# Side-chain requirements of a minibinder against an AA1-like domain

The target was an AA1-like domain-containing protein from Aspergillaceae: MQFTITTVLSLLTASVAASPLQTREANQVTFALSNDQSGAYASVNFHADGTDQYLSSLFAGTSVAADGHVLASSAQLTAFPQTVVCTLKNNGVTIDTLTAQHTYVDLDAYAGSAYPINLDGGVINCWA

The starting design was a 64-residue minibinder: QNEAQSIPELEKQLKMIERLLEVMAEKLAAGDLKYVSEADYYELLSLYKEVREVFEEKRAAAAQ

Folding the sequences together gives this model.
């Protein structure tokens, strides 16, 4: 009768991690950028704690920054608390406010451009 | 429980994801990996399935 209690505990912790009751840690946000010309897609996680999150830092080393610039045609929240409010700015100008009811923004429509937007000066700030 | 997103918003999101998955699949098949990886493709496919499930549930409820 060889048994490893560790295996059972690992399964239980994985199940708890998927639980909808995620107290203080549930204030995490997953924010994604897409580039429909290059095919790049990347997501990042950060806390919705009211601090500025700089897109150039968040997406550094990801496919959306592969050209040395953060280039995107759309942005979205992919995981979030239901109370989330995020302000997305580029070079100090508000692009949009994202919420649980409005999680997707077409950046091409905002800029009036068929081309991806340069978000090197982009900032997202989320509160929940 | 799906108060977060409207049917039109979900439809726009689904169309964007579908288009991006098509671009990614083309580049993967061509071996053009500068911007695309299988890991990113499967992450986006997982998101697509989640959003589509919410969308279909909302449409069904609206159509009663």
């Amino acid at each position: 009768m060889q048994f490893t209690i560790t295996t059972v505990l690992s399964l239980l912790t994985a199940s708890v991690a998927a639980s909808p009751l995620q107290t203080r840690e549930a204030n995490q946000v997953t924010f994604a950028l897409s580039n429909d010309q290059s095919g790049a897609y990347a997501s990042v996680n950060f806390h919705a704690d009211g601090t500025d999150q700089y897109l150039s830092s968040l997406f550094a080393g990801t496919s959306v920054a592969a050209d040395g610039h953060v280039l995107a045609s759309s942005a979205q929240l992919t995981a979030f608390p239901q109370t989330v409010v995020c302000t997305l700015k580029n070079n100090g100008v508000t692009i949009d406010t994202l919420t649980a009811q409005h999680t997707y923004v077409d950046l091409d429509a905002y800029a009036g451009s068929a081309y991806p937007i340069n978000l090197d000066g982009g900032v997202i700030n989320c509160w929940a | 429980q799906n108060e977060a997103q409207s049917i039109p918003e979900l439809e726009k999101q689904l169309k964007m994801i579908e288009r991006l998955l098509e671009v990614m699949a083309e580049k993967l098949a061509a071996g053009d990996l500068k911007y695309v990886s299988e890991a990113d493709y499967y992450e986006l496919l997982s998101l697509y399935k989640e959003v589509r499930e919410v969308f279909e549930e909302k449409r069904a409820a609206a159509a009663q």

The site spanned several target strands and their adjoining loops. Binder helix 1 ran from target Tyr104 and Gln76 to Gly39, the following loop met target Asp67, and helix 2 lay against target Tyr41 and Thr78. All structures and changes in binding described here were computed rather than measured. Each mutant was compared with the parent, the best design so far, and its mutations were carried forward only if predicted binding improved.

## The N-terminus and the helical faces

Q5Y+L47T replaced Gln5, which grazed target Gln101 and Thr103, and Leu47, which rested on target Thr78. Predicted binding was greatly reduced. Tyr5 only brushed target Ala100, Thr47 made no lasting contact, and binder Gln13 lost its hydrogen bond to target Gln76. Either mutation could have been responsible.

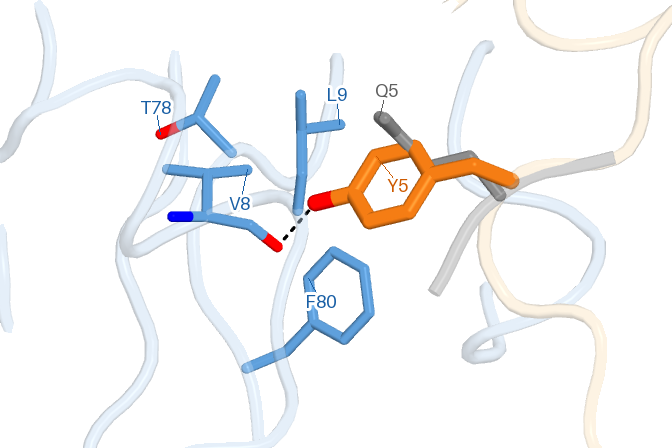
Q5Y near target Val8, Leu9, Thr78 and Phe80, with the old binder overlaid on the new pose (old side chain gray, new orange, target residues blue). Dashes in these pictures mark polar contacts in a single prediction; a bond that most other predictions lack is treated as absent in the text.

E9S shortened a glutamate at the fringe of target His102. Predicted binding was essentially unchanged. Ser9 had no stable partner, suggesting that the glutamate had contributed little.

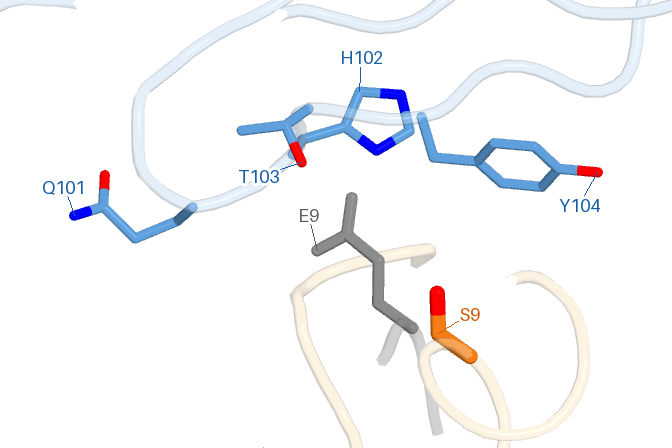
E9S beside target residues Gln101 to Tyr104.

Q5N+E9W+L44M altered the same peripheral Gln5 and Glu9, together with Leu44, which lay against target Tyr41. The combination was predicted to be very harmful. Trp9 covered target His102 and Tyr104, and Met44 still met Tyr41, but Asn5 made only glancing contacts and binder Gln13 again lost its bond to target Gln76.

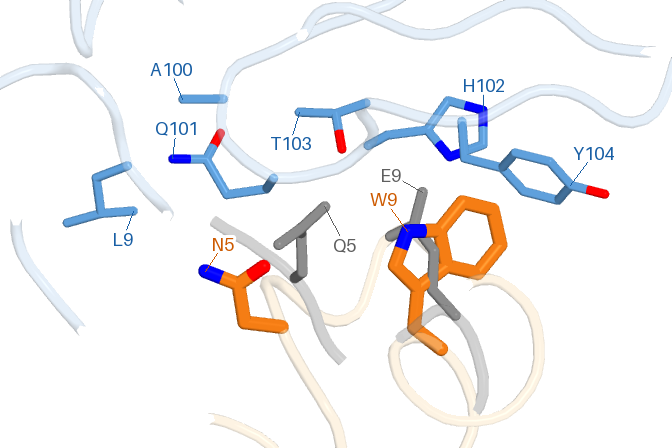
Q5N+E9W with target Leu9 and Ala100 to Tyr104.

Q5F+M24S changed the loosely engaged Gln5 and also Met24, which covered target Gly39. Predicted binding fell sharply. Phe5 skimmed target Ala100 and Gln101, Ser24 scarcely reached Gly39, and binder Leu20 shifted from target Tyr41 to Asp36. Glycine leaves the backbone exposed, and serine may have been too short to cover it.

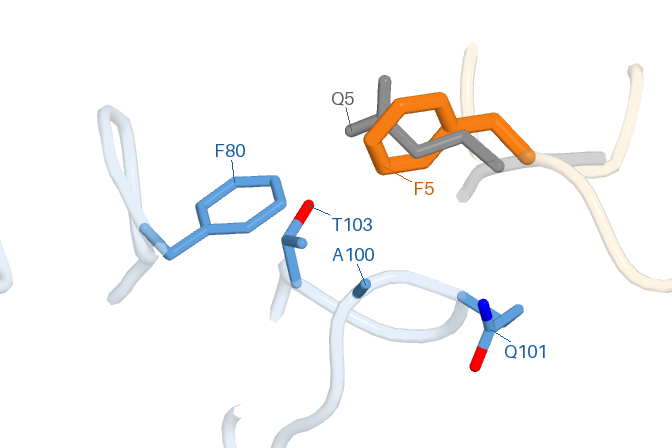
Q5F among target Phe80, Ala100, Gln101 and Thr103.

## Around target Asp67 and Tyr41

K34N+D40M replaced Lys34, which formed a salt bridge with target Asp67, and Asp40, which lightly touched target Tyr41 and Ser63. Predicted binding was greatly reduced. The mutant could not be placed reliably on the target, so loss of the charge pair was only a plausible cause.

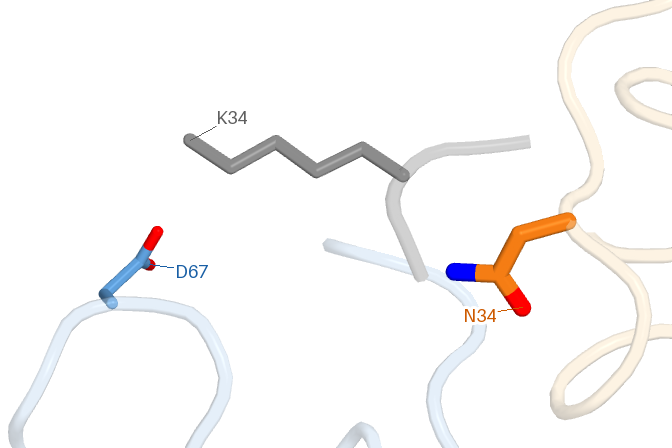
K34N and target Asp67, with the mutant overlaid on the parent's pose.

L44A trimmed the helix 2 leucine lying against target Tyr41. Predicted binding improved, and this mutant became the parent. Ala44 kept the contact, while binder Leu47 gained packing against target Tyr41 and Gln76. The smaller side chain probably let the helix settle closer to the aromatic ring.

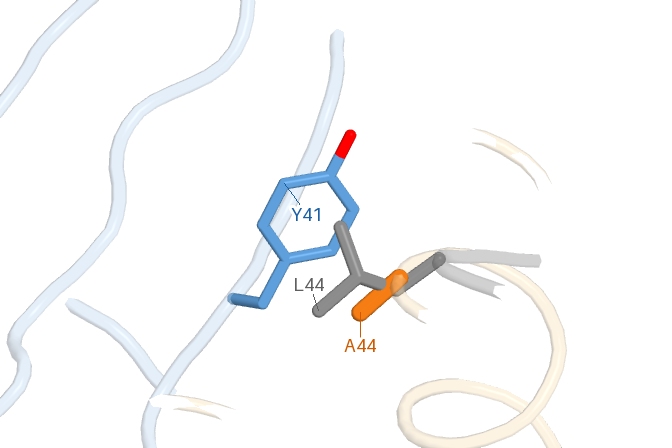
L44A beside target Tyr41.

K12E+Y35H reversed the charge of Lys12, salt-bridged to target Asp106, and replaced Tyr35, which lay across target Ser38, Ala40, Ala66 and Asp67. The pair was predicted to be helpful, and both were kept. His35 preserved the tyrosine's hydrogen bond to Asp67, Glu12 merely brushed target Tyr104, and binder Glu9 gained a hydrogen bond to target His102. With the salt bridge and the bond from binder Gln13 to target Gln76 both lost, the contacts did not readily explain the gain.

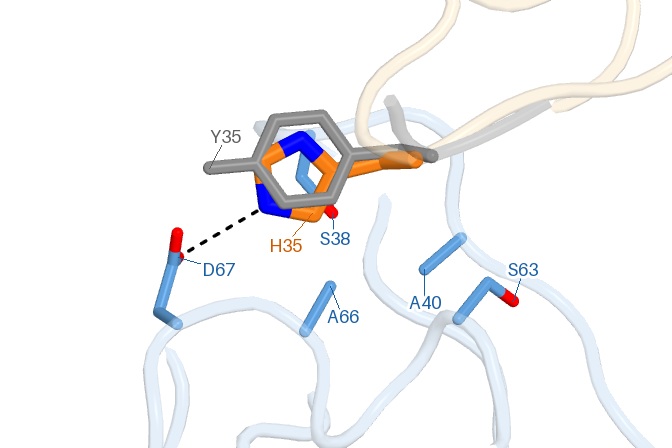
Y35H with target Ser38, Ala40, Ser63, Ala66 and Asp67.

H35Y+V36L+E50L changed His35, bonded to target Asp67, Val36, seated on target Gly39, and Glu50, which had no consistent contact. A large reduction in predicted binding followed. Tyr35 lacked the hydrogen bond, Leu36 hardly reached the target, Leu50 stayed free, and binder Val23 left Gly39. Leucine at position 36 may have fitted this flat patch poorly.

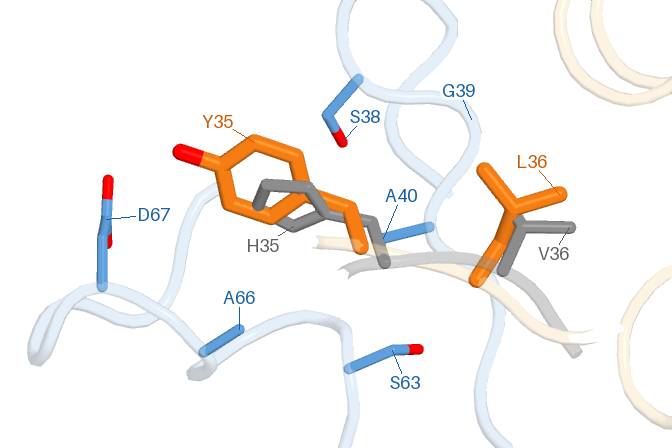
H35Y+V36L near target Ser38, Gly39, Ala66 and Asp67.

## From target Phe80 and Tyr104 to Gly39

N2F+E9V+H35Y replaced the unengaged Asn2, Glu9, hydrogen-bonded to target His102 and the Thr103 backbone, and His35, bonded to target Asp67. Predicted binding improved, and all three mutations entered the parent. Phe2 nestled against target Thr78, Phe80 and Thr103, while binder Gln1 bonded to the nearby target backbone. Val9 lay on target His102 and Tyr104, and Tyr35 bonded to Asp67. Aromatic anchoring of the N-terminus was a likely contributor, although no mutation was isolated.

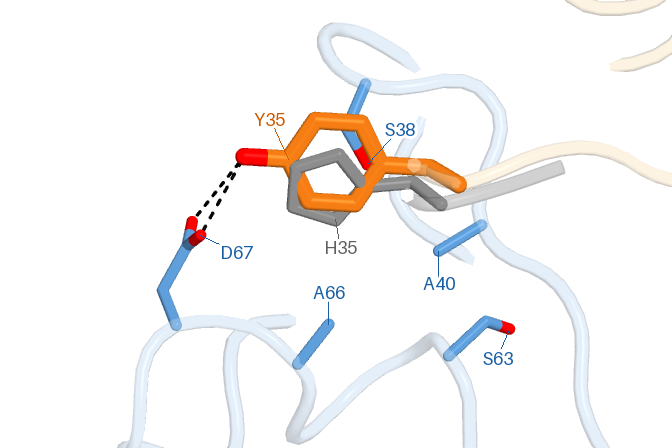
H35Y among target Ser38, Ala40, Ser63, Ala66 and Asp67.

Q5M replaced a glutamine that now hydrogen-bonded to both the side chain and backbone of target Thr103. It was predicted to be harmful. Met5 lay along target Gln101, His102 and Thr103, but nonpolar contact apparently could not substitute for the amide's bonds.

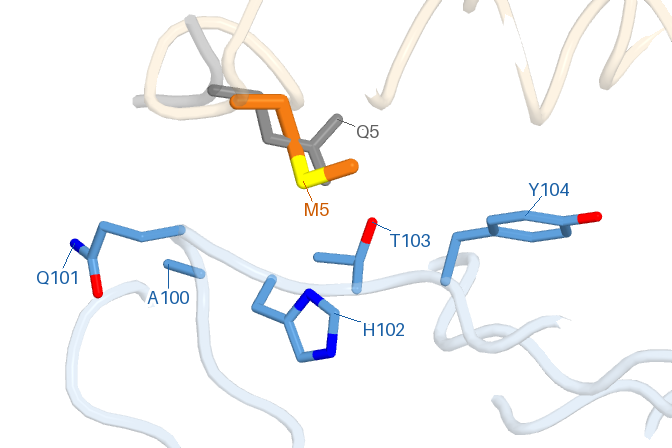
Q5M beside target residues Ala100 to Tyr104.

I17L+M24Q altered Ile17, marginally touching target Gln76, and Met24, over target Gly39. Predicted binding was reduced. Leu17 made no lasting contact, whereas Gln24 stayed on Gly39 and bonded to its backbone. Binder Gln1, Phe2 and Val9 lost some contacts. As with serine, a polar residue may have suited position 24 less well than methionine.

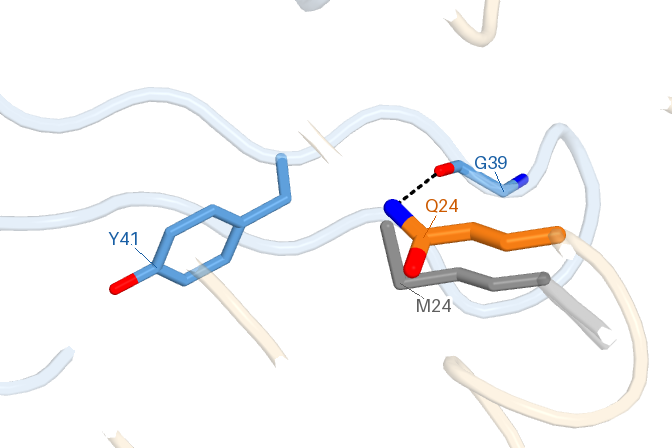
M24Q with target Gly39 and Tyr41.

F2V+M16A shrank Phe2, set against target Thr78, Phe80 and Thr103, and Met16, spanning target Ser74, Gln76 and Tyr104. This lowered predicted binding. Val2 disengaged, binder Gln1 lost its hold on target Thr78 and Phe80, and Ala16 reached only Tyr104. Both truncations probably gave up buried surface.

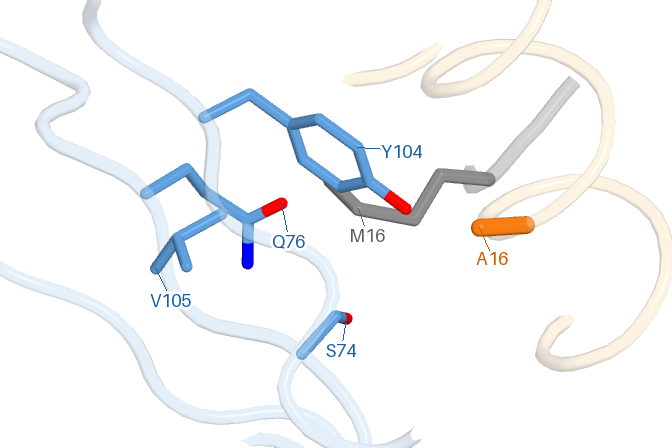
M16A near target Ser74, Gln76, Tyr104 and Val105.

E12W put a large aromatic group where glutamate had grazed target Tyr104. The mutation was predicted to be harmless but offered no clear gain, so Glu12 remained. Trp12 leaned on Tyr104, and binder Met16 reached target Asp106. Extra packing at this edge seemed to be worth little.

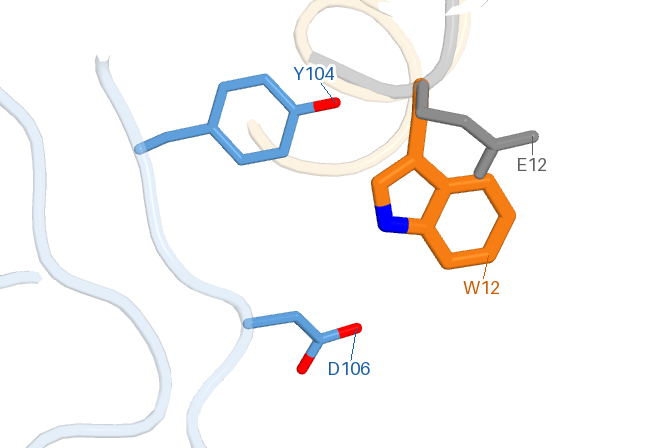
E12W beside target Tyr104 and Asp106.

F2S+M16Y+K27H changed Phe2 at target Phe80, Met16 at target Ser74, Gln76 and Tyr104, and Lys27, which by then only skirted target Gln37 and Ser38. Predicted binding declined. Tyr16 hydrogen-bonded to target Ser34, Asp36, Ser73 and Ser74, and His27 to the Ser38 backbone, but Ser2 found no partner. The new bonds apparently did not repay a loosened N-terminus and the loss of methionine's packing.

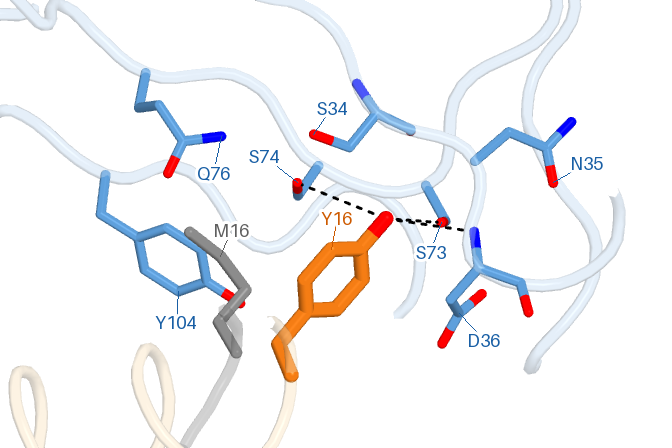
M16Y among target Ser34, Asp36, Ser73, Ser74, Gln76 and Tyr104.

Q13M replaced a glutamine that hydrogen-bonded to target Gln76 and Thr103 while resting on Tyr104. This single mutation greatly reduced predicted binding. Met13 retained the packing but neither bond, suggesting that the amide's polar link across the site mattered more than its bulk.

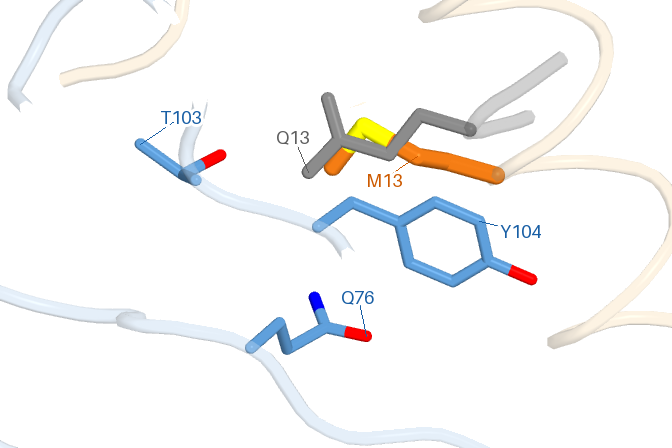
Q13M with target Gln76, Thr103 and Tyr104.

V36K+A44G changed the residues seated on target Gly39 and Tyr41, respectively. The pair was predicted to be harmful. Lys36 had no stable contact, and Gly44 scarcely met Tyr41. Both small hydrophobic contacts were probably useful, and glycine may also have loosened helix 2.

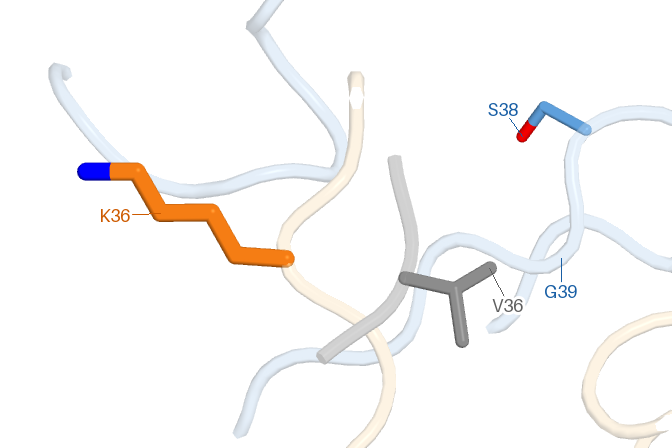
V36K near target Ser38 and Gly39.

Q5H+K27Q replaced Gln5, bonded to target Thr103, and Lys27, at the margin of target Gln37 and Ser38. Predicted binding dropped steeply. No dependable model of the complex emerged, leaving the cause uncertain, although the result agreed with the other substitutions of Gln5.

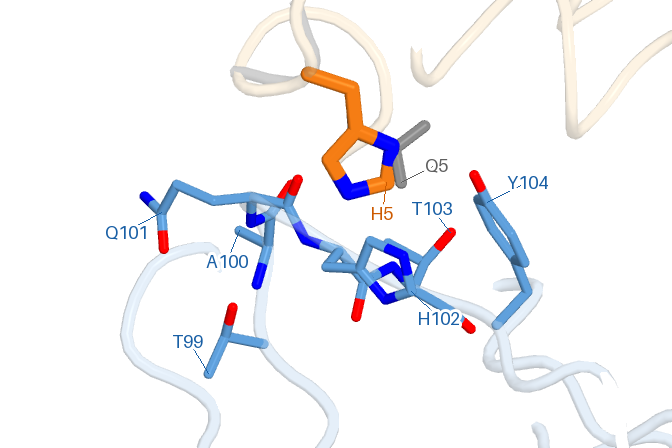
Q5H near target residues Thr99 to Tyr104, with the mutant overlaid on the parent's pose.

## The interface as a whole

The best design carried N2F+E9V+K12E+L44A, position 35 having returned to tyrosine. Its interface was confidently modelled, and its predicted binding was greatly improved over the start.

Its sequence was: QFEAQSIPVLEEQLKMIERLLEVMAEKLAAGDLKYVSEADYYEALSLYKEVREVFEEKRAAAAQ

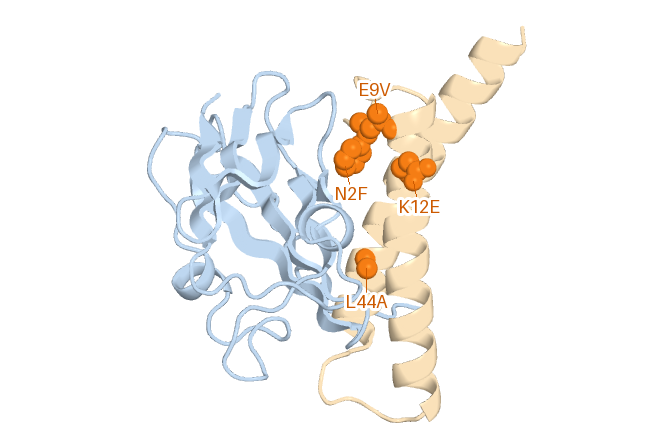
The final complex, with the target pale blue, the binder pale orange and side chains differing from the start as orange spheres.

The predictions favored a binder that met target Gln76 and Thr103 with hydrogen-bonding amides. The clearest evidence concerned binder Gln13 and Gln5, where methionine alone reduced predicted binding. Around them, combined mutations pointed to hydrophobic support: an aromatic residue at binder position 2 against target Phe80, and Val9 and Met16 against target Tyr104.

At the other end of the site, the models preferred alanine at binder position 44, small enough for Leu47 to approach the target yet still touching target Tyr41. Less directly, they favored nonpolar Met24 and compact Val36 over target Gly39, with Lys34 and a hydrogen-bonding ring at position 35 facing target Asp67. Binder position 12 was tolerant.

The predictions argued against replacing Gln5 or Gln13, shrinking Phe2 or Met16, and placing polar residues or a bulkier position 36 over target Gly39. Additional contacts did not by themselves improve predicted binding, particularly when established ones were given up in exchange.